Comparing minibinder variants against an HTH gntR-type domain-containing protein

The target is an HTH gntR-type domain-containing protein: MVIQMVTWNDTQPIFIQIRQRIIDLILSGGVDGENPLPSVRQISAELAVNPLTVSKSYQSLVELGVVEKRRGLGMFLSKDARIILLKHERNKFLNEDWPRIHSQIKSLDLDLKDLLQGSLKNAPTKNGPSKKTSKNGKTSK

The starting minibinder is: SPGETDEERQERLKGILRRFIRVLKRKLRQTTDPFKRRRYIRGIEDATDLYKQGPEDEDDVETAGDFADALEQ

A model of the two together, with the target as the first chain:
Amino acid sequence: MVIQMVTWNDTQPIFIQIRQRIIDLILSGGVDGENPLPSVRQISAELAVNPLTVSKSYQSLVELGVVEKRRGLGMFLSKDARIILLKHERNKFLNEDWPRIHSQIKSLDLDLKDLLQGSLKNAPTKNGPSKKTSKNGKTSK
Amino acid sequence: SPGETDEERQERLKGILRRFIRVLKRKLRQTTDPFKRRRYIRGIEDATDLYKQGPEDEDDVETAGDFADALEQ
Repeated sequence: MVIQMVTWNDTQPIFIQIRQRIIDLILSGGVDGENPLPSVRQISAELAVNPLTVSKSYQSLVELGVVEKRRGLGMFLSKDARIILLKHERNKFLNEDWPRIHSQIKSLDLDLKDLLQGSLKNAPTKNGPSKKTSKNGKTSK
Repeated sequence: SPGETDEERQERLKGILRRFIRVLKRKLRQTTDPFKRRRYIRGIEDATDLYKQGPEDEDDVETAGDFADALEQ
């Protein structure tokens, strides 16, 4: 398994963050149903995380029906893993993440059309408040 | 293992988890590094939870035992 530079979020348990990395690997198409997923030992070594934390992450996916443990052979994707996982992650995004992000877009006076068109950097600030700068533009704290 | 009953396997795996917890608790007392301390605490919590649930994955628990052995070296 290839895991990029490891950066941990202090606001979430490490096992949840490991689970999300496994989910991302599955949804990106990095594994297929015929080959085992990375072993607990492999992930533990790559991320420098104790193996029981990794095992806990996998167990949560087993309980969801996405991963099957085959004794002596390792961890495998379940038959309908991607369908189950996509449904679960879509519902989480639509019900939990998007409402919060949408509220932030409004609060920050961002232009949603610009965001959707892939103009992610600095697009809303082009139409920001008048040409005030940090040295001369602020009248209140 | 071949010839091992489910009950014997459970006791063996629980024994490994008890040793894992003991090693991590000792390491926790020996270090002030906040990063290492957080990892040891997490490992203790996860192993304790697994012990209570009844460990099922022989390979994962044995890997934890290997991890504990390496820490003692």

Every structure and binding verdict here comes from computation, not from experiment.

What does D60M do in the binder's third helix, where the aspartate hydrogen-bonds to target S55? The substitution is predicted to be damaging. The variant cannot be placed reliably on the target, so the cause is unclear, and the start remains the incumbent, the best design so far.

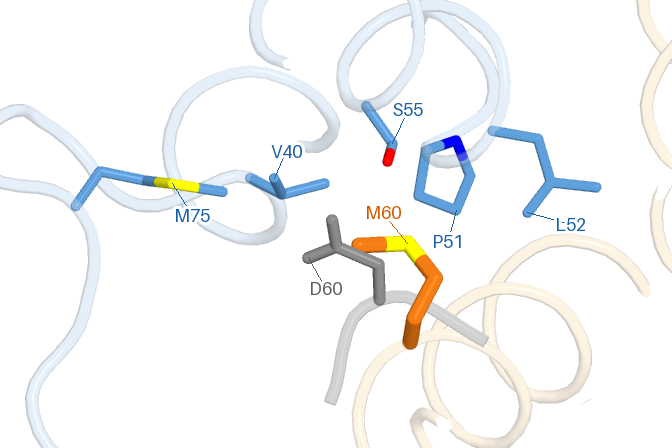
D60M near target P51, L52 and S55, with the old side chain gray, the new one orange and target residues blue. These views use one predicted model apiece and draw its polar contacts as dashes; the discussion ignores those that don't recur across predictions.

How about A64M, a turn along, where alanine rests against target L52? By the model, this variant is far less likely to bind. No dependable complex emerges; methionine may be too long for the space.

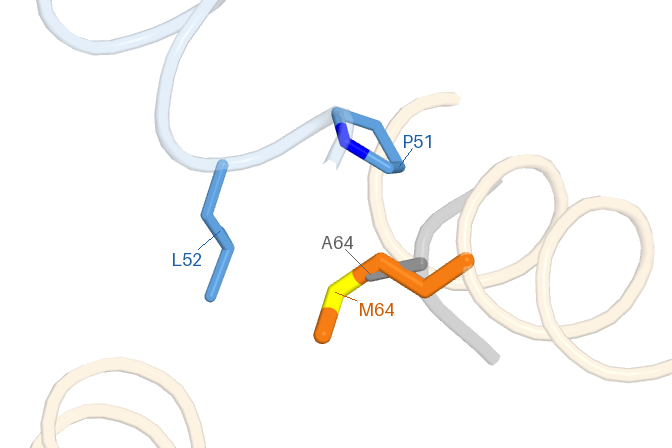
A64M beside target P51 and L52.

What follows from R42D, which replaces a second-helix arginine lying near target K56? It is predicted to be advantageous and becomes the incumbent. D42 only grazes target I14, N50 and T53, so the likely benefit is relief of repulsion between positive charges. Elsewhere, binder F35 and F67 gain contacts with target D10 and V49 respectively, while binder R38 loses its salt bridge to that D10.

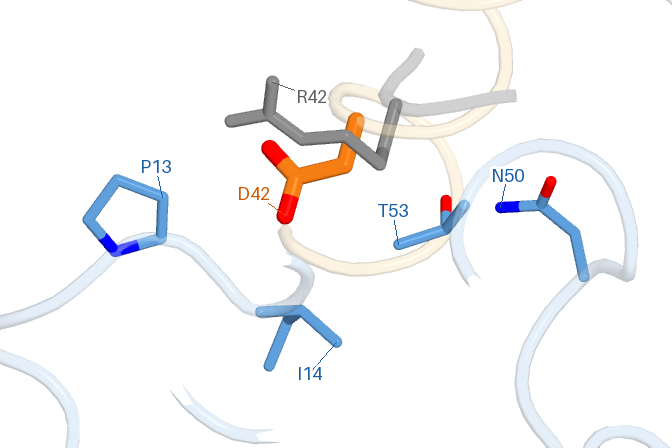
R42D with target I14, N50 and T53.

Binder F67 lies against target V49, N50 and P51, so what happens with F67N? The prediction is severely damaging. The binding arrangement becomes uncertain, perhaps because a small amide cannot cover the surface that the ring does.

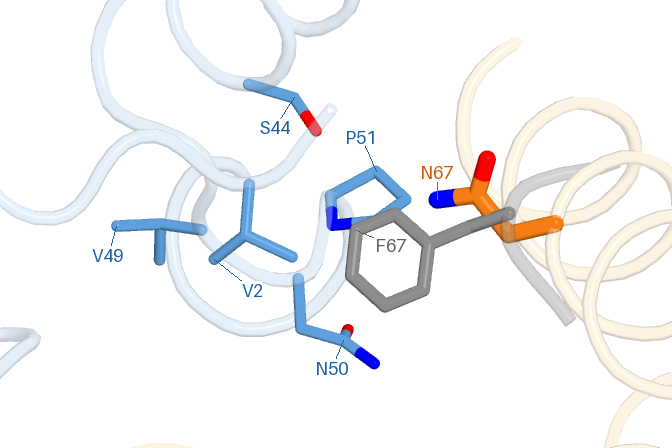
F67N with target V49, N50 and P51.

How does D60L fare, giving up the hydrogen bond to target S55? The model finds it more likely to bind, and it is carried forward. Leucine keeps contact with target S55 and adds P51 and L52. Since methionine fares poorly here, albeit before R42D, leucine's branched shape probably matters alongside its hydrophobicity.

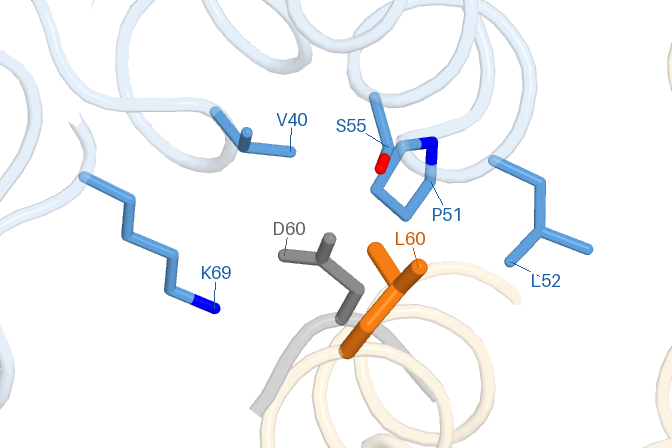
D60L with target P51, L52 and S55.

What about R39L/G43S in the second helix? Binder R39 touches target I14 and hydrogen-bonds to the A48 backbone, while binder G43 brushes target N50 and T53. The pair is predicted to be highly damaging. L39 meets target V49 and S43 hydrogen-bonds to target N50, but the backbone bond is gone. That loss or crowding at position 43 could be responsible.

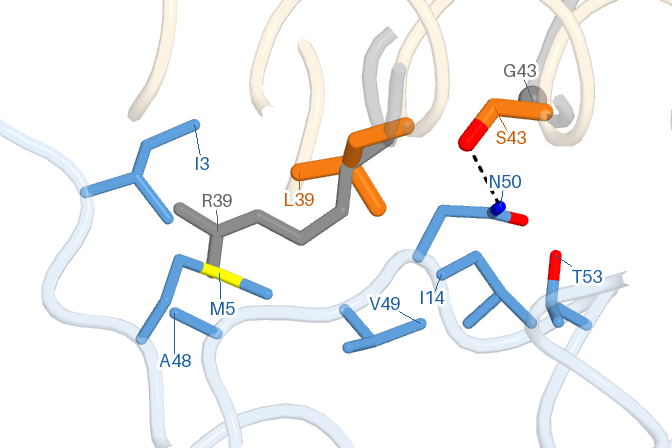
R39L/G43S with target I14, A48, V49 and N50.

Where does F35N/G43L land, replacing a ring against target W8 and the glycine near target N50 and T53? It is much less likely to bind, by the model. Without a trustworthy complex, lost aromatic contact and added bulk both remain possible causes.

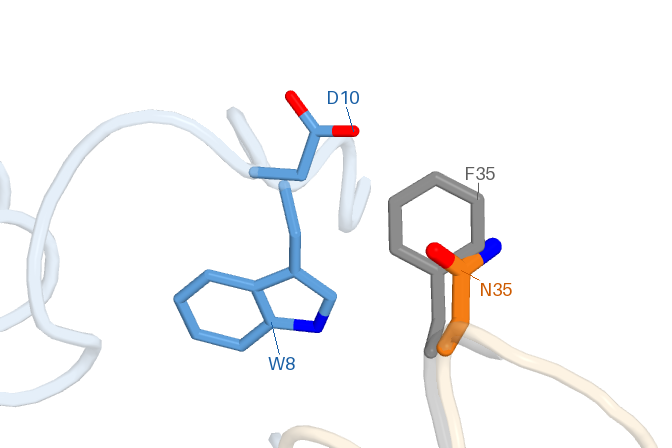
F35N overlaid on the incumbent's pose, near target W8 and D10.

What is the effect of D66W, at a third-helix aspartate that forms a salt bridge with target R41? It is predicted to be very damaging. The model settles on no clear placement, plausibly because tryptophan adds bulk while removing the arginine's charge partner.

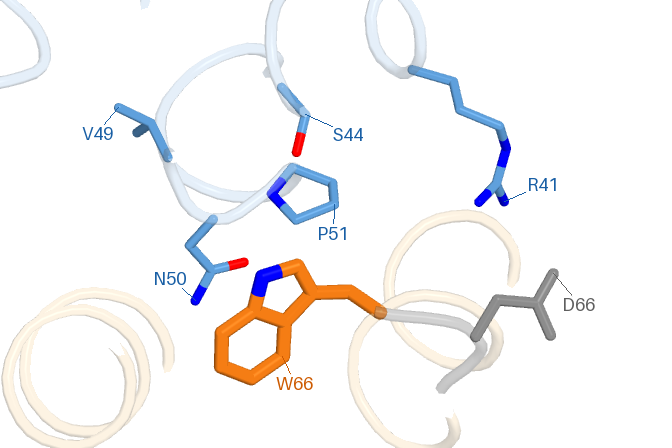
D66W near target R41 and S44.

How does F67Q compare with the ring lying across target V49, N50 and P51? The model rates it less likely to bind. Glutamine hydrogen-bonds to target S44 and the V49 backbone and still touches N50, but these polar contacts apparently do not repay the lost nonpolar packing.

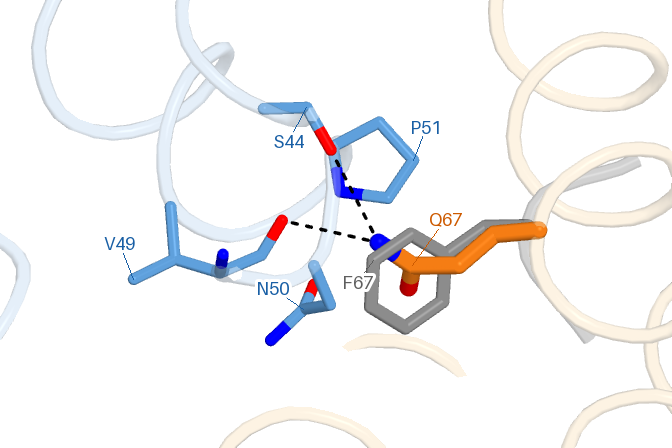
F67Q with target S44, V49, N50 and P51.

And F67D, which brings a charge to the same patch? This too is predicted to be damaging. Aspartate retains only target P51, and binder R39 shifts its packing from target I14 to A48. Poorer coverage of the patch is a likely cost.

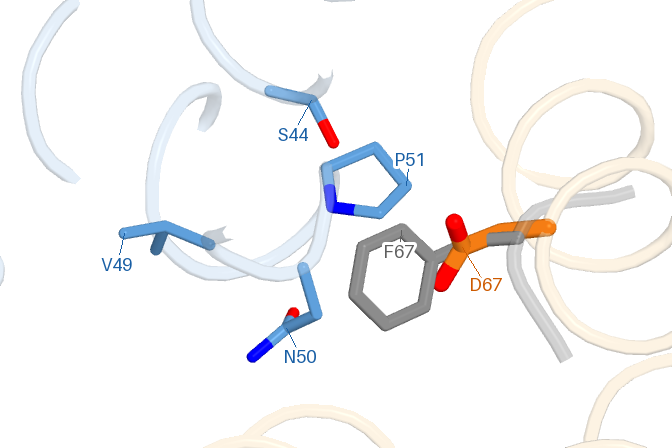
F67D with target V49, N50 and P51.

What comes of L17F/A47W, enlarging residues in the first and second helices that only skim target L52? Binding becomes far less likely, by the model. There is no reliable structure to inspect, though either ring might crowd the interface or disturb the binder's own helix packing.

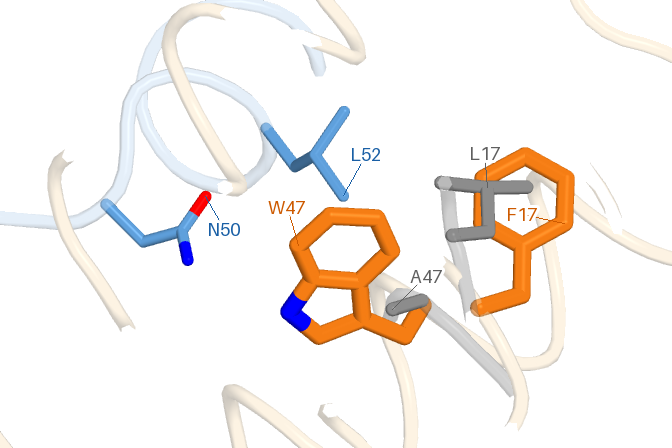
L17F/A47W near target N50 and L52.

What if F67L puts a different hydrophobic side chain against target V49, N50 and P51? The substitution is predicted to be strongly damaging. Leucine reaches only target N50, while binder F35 and R39 lose their contacts with target W8 and I14 respectively. Hydrophobicity alone seems insufficient, pointing to the ring's size and flatness. The contacts do not explain why glutamine and aspartate cost less than leucine and asparagine.

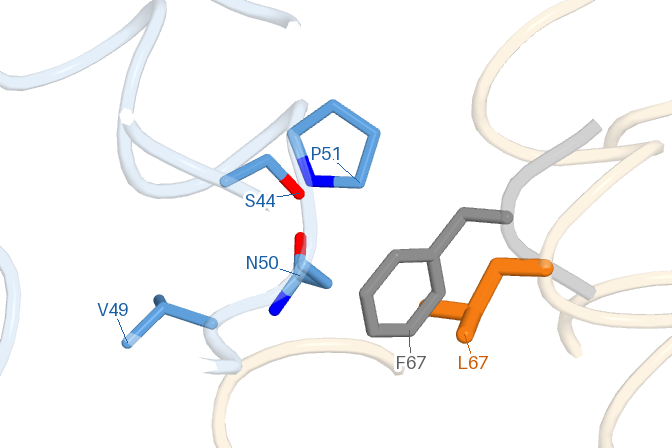
F67L with target V49, N50 and P51.

How does Y51L/A64V perform, when binder Y51 has no consistent target contact and A64 touches target L52? The pair is predicted to be advantageous, and both substitutions join the incumbent. V64 contacts target P51 as well as L52, binder L51 finds no steady partner, and binder F20 loses target L52. Valine may fill a space too tight for methionine, but its effect cannot be separated from that of Y51L.

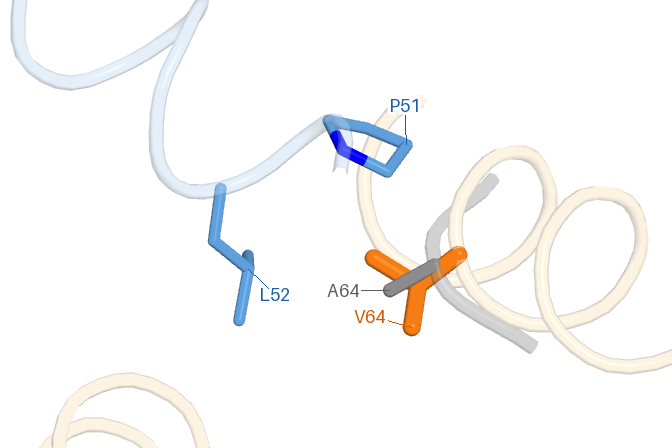
A64V beside target P51 and L52.

What does R39N do where arginine hydrogen-bonds to the backbone of target A48? By the model, the variant is more likely to bind, making it the new incumbent. Asparagine keeps that bond, rests on target V49 and hydrogen-bonds with target N50 through both side-chain and backbone atoms. Binder R38 gains contact with target I14, while binder F67 loses one with target A48. A short polar group seems well matched to this target loop.

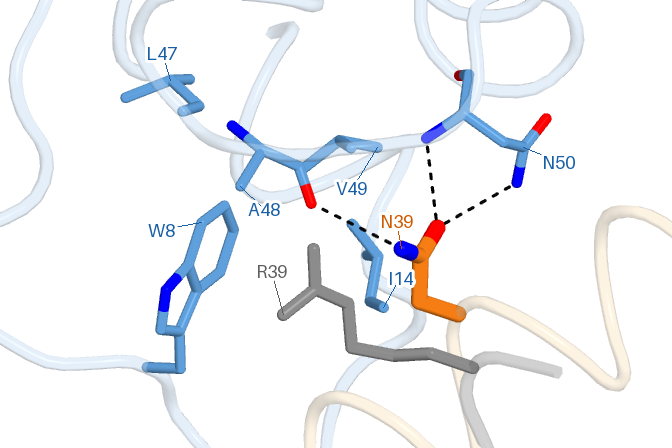
R39N with target A48, V49 and N50.

What happens when N39A/L60V shortens both that asparagine and the leucine against target P51, L52 and S55? The result is predicted to be severely damaging. A39 merely brushes target I14 and N50, and V60 keeps only target S55. Lost hydrogen bonds, lost nonpolar contact or both could account for it.

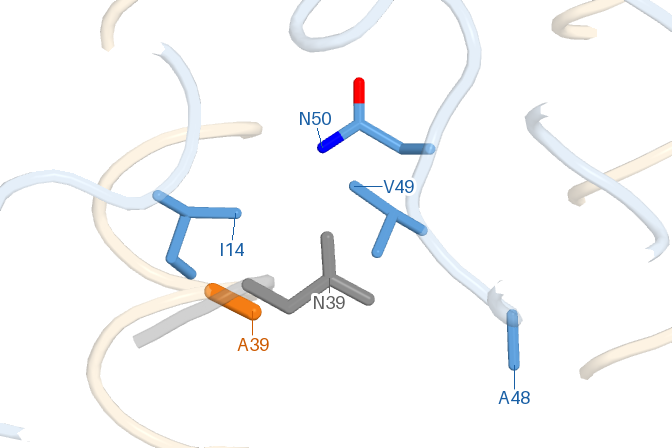
N39A with target I14, A48, V49 and N50.

How about N39D/T48K, changing the asparagine bonded to target A48 and N50 and a binder threonine without steady target contact? The pair is predicted to be tolerated, about level with the incumbent, which stays. D39 loses the bond to target A48 but still touches V49 and hydrogen-bonds with N50, which may be the more important partner. Binder K48 makes no lasting contact.

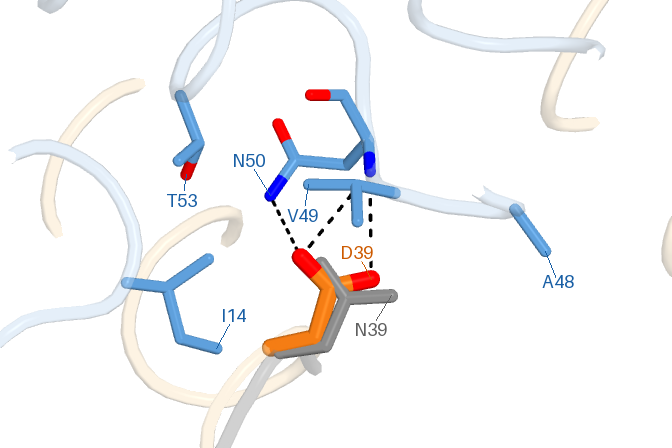
N39D with target A48, V49 and N50.

What does D42N change, at a residue just grazing target I14, N50 and T53? The model finds it about equally likely to bind, so D42 is kept. The same light contacts persist, suggesting that removing arginine matters more than supplying a negative charge.

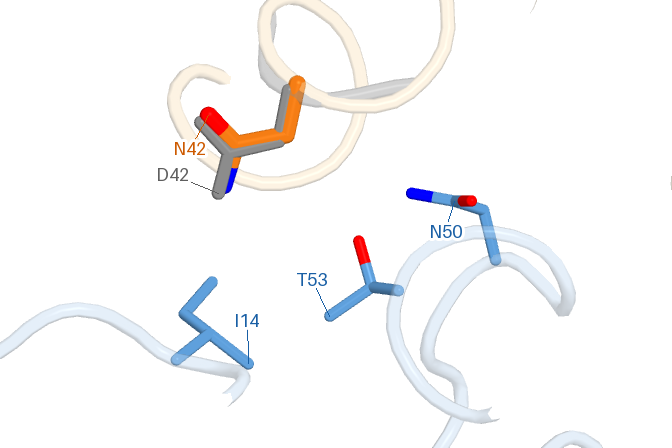
D42N with target I14, N50 and T53.

How does F35I fare, with the ring now against target W8, I14 and V49? It is predicted to be tolerated, without displacing the incumbent. Isoleucine keeps only target W8, while binder L50 gains contact with target L52, possibly offsetting the loss.

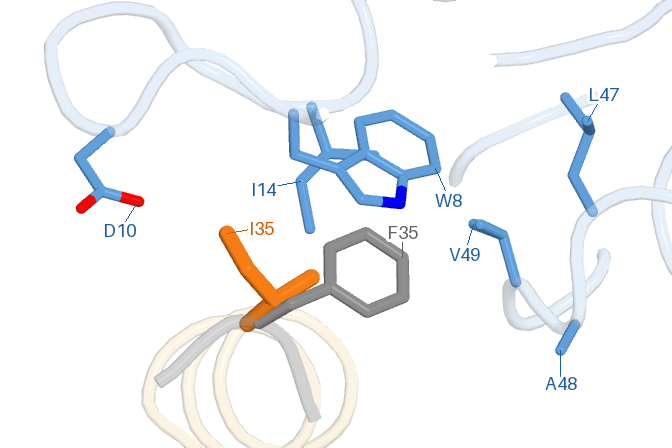
F35I with target W8, I14 and V49.

The best variant overall carries R39N/R42D/Y51L/D60L/A64V. By the model, it is far more likely to bind than the start, and its interface is predicted with confidence.

Its sequence is: SPGETDEERQERLKGILRRFIRVLKRKLRQTTDPFKRRNYIDGIEDATDLLKQGPEDEDLVETVGDFADALEQ

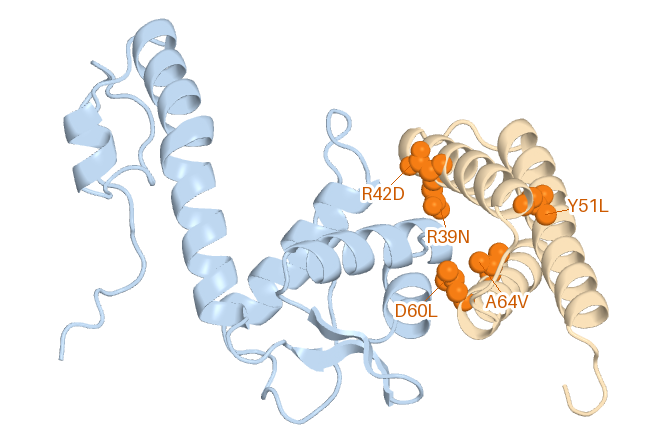
The final complex, with the target pale blue, the binder pale orange and side chains that differ from the start as orange spheres.

The predictions favor a binder built around the target's stretch from A48 to L52. Binder position 39 suits a short hydrogen-bonding residue, asparagine or apparently aspartate, to engage target N50. Phenylalanine at 67 covers target V49 to P51 and outranks every replacement tried. Leucine at 60 and a compact residue at 64, valine in the best variant, cover target P51 and L52, while phenylalanine or isoleucine at 35 meets target W8.

Around this center, the modelled interface pairs binder D46, D57 and D66 with target K56, K69 and R41 respectively, although only D66 is probed by a substitution. The predictions argue against arginine at binder position 42, methionine at 60 or 64 and tryptophan at 66. Paired substitutions also counsel, less directly, against enlarging binder residues 17, 43 and 47.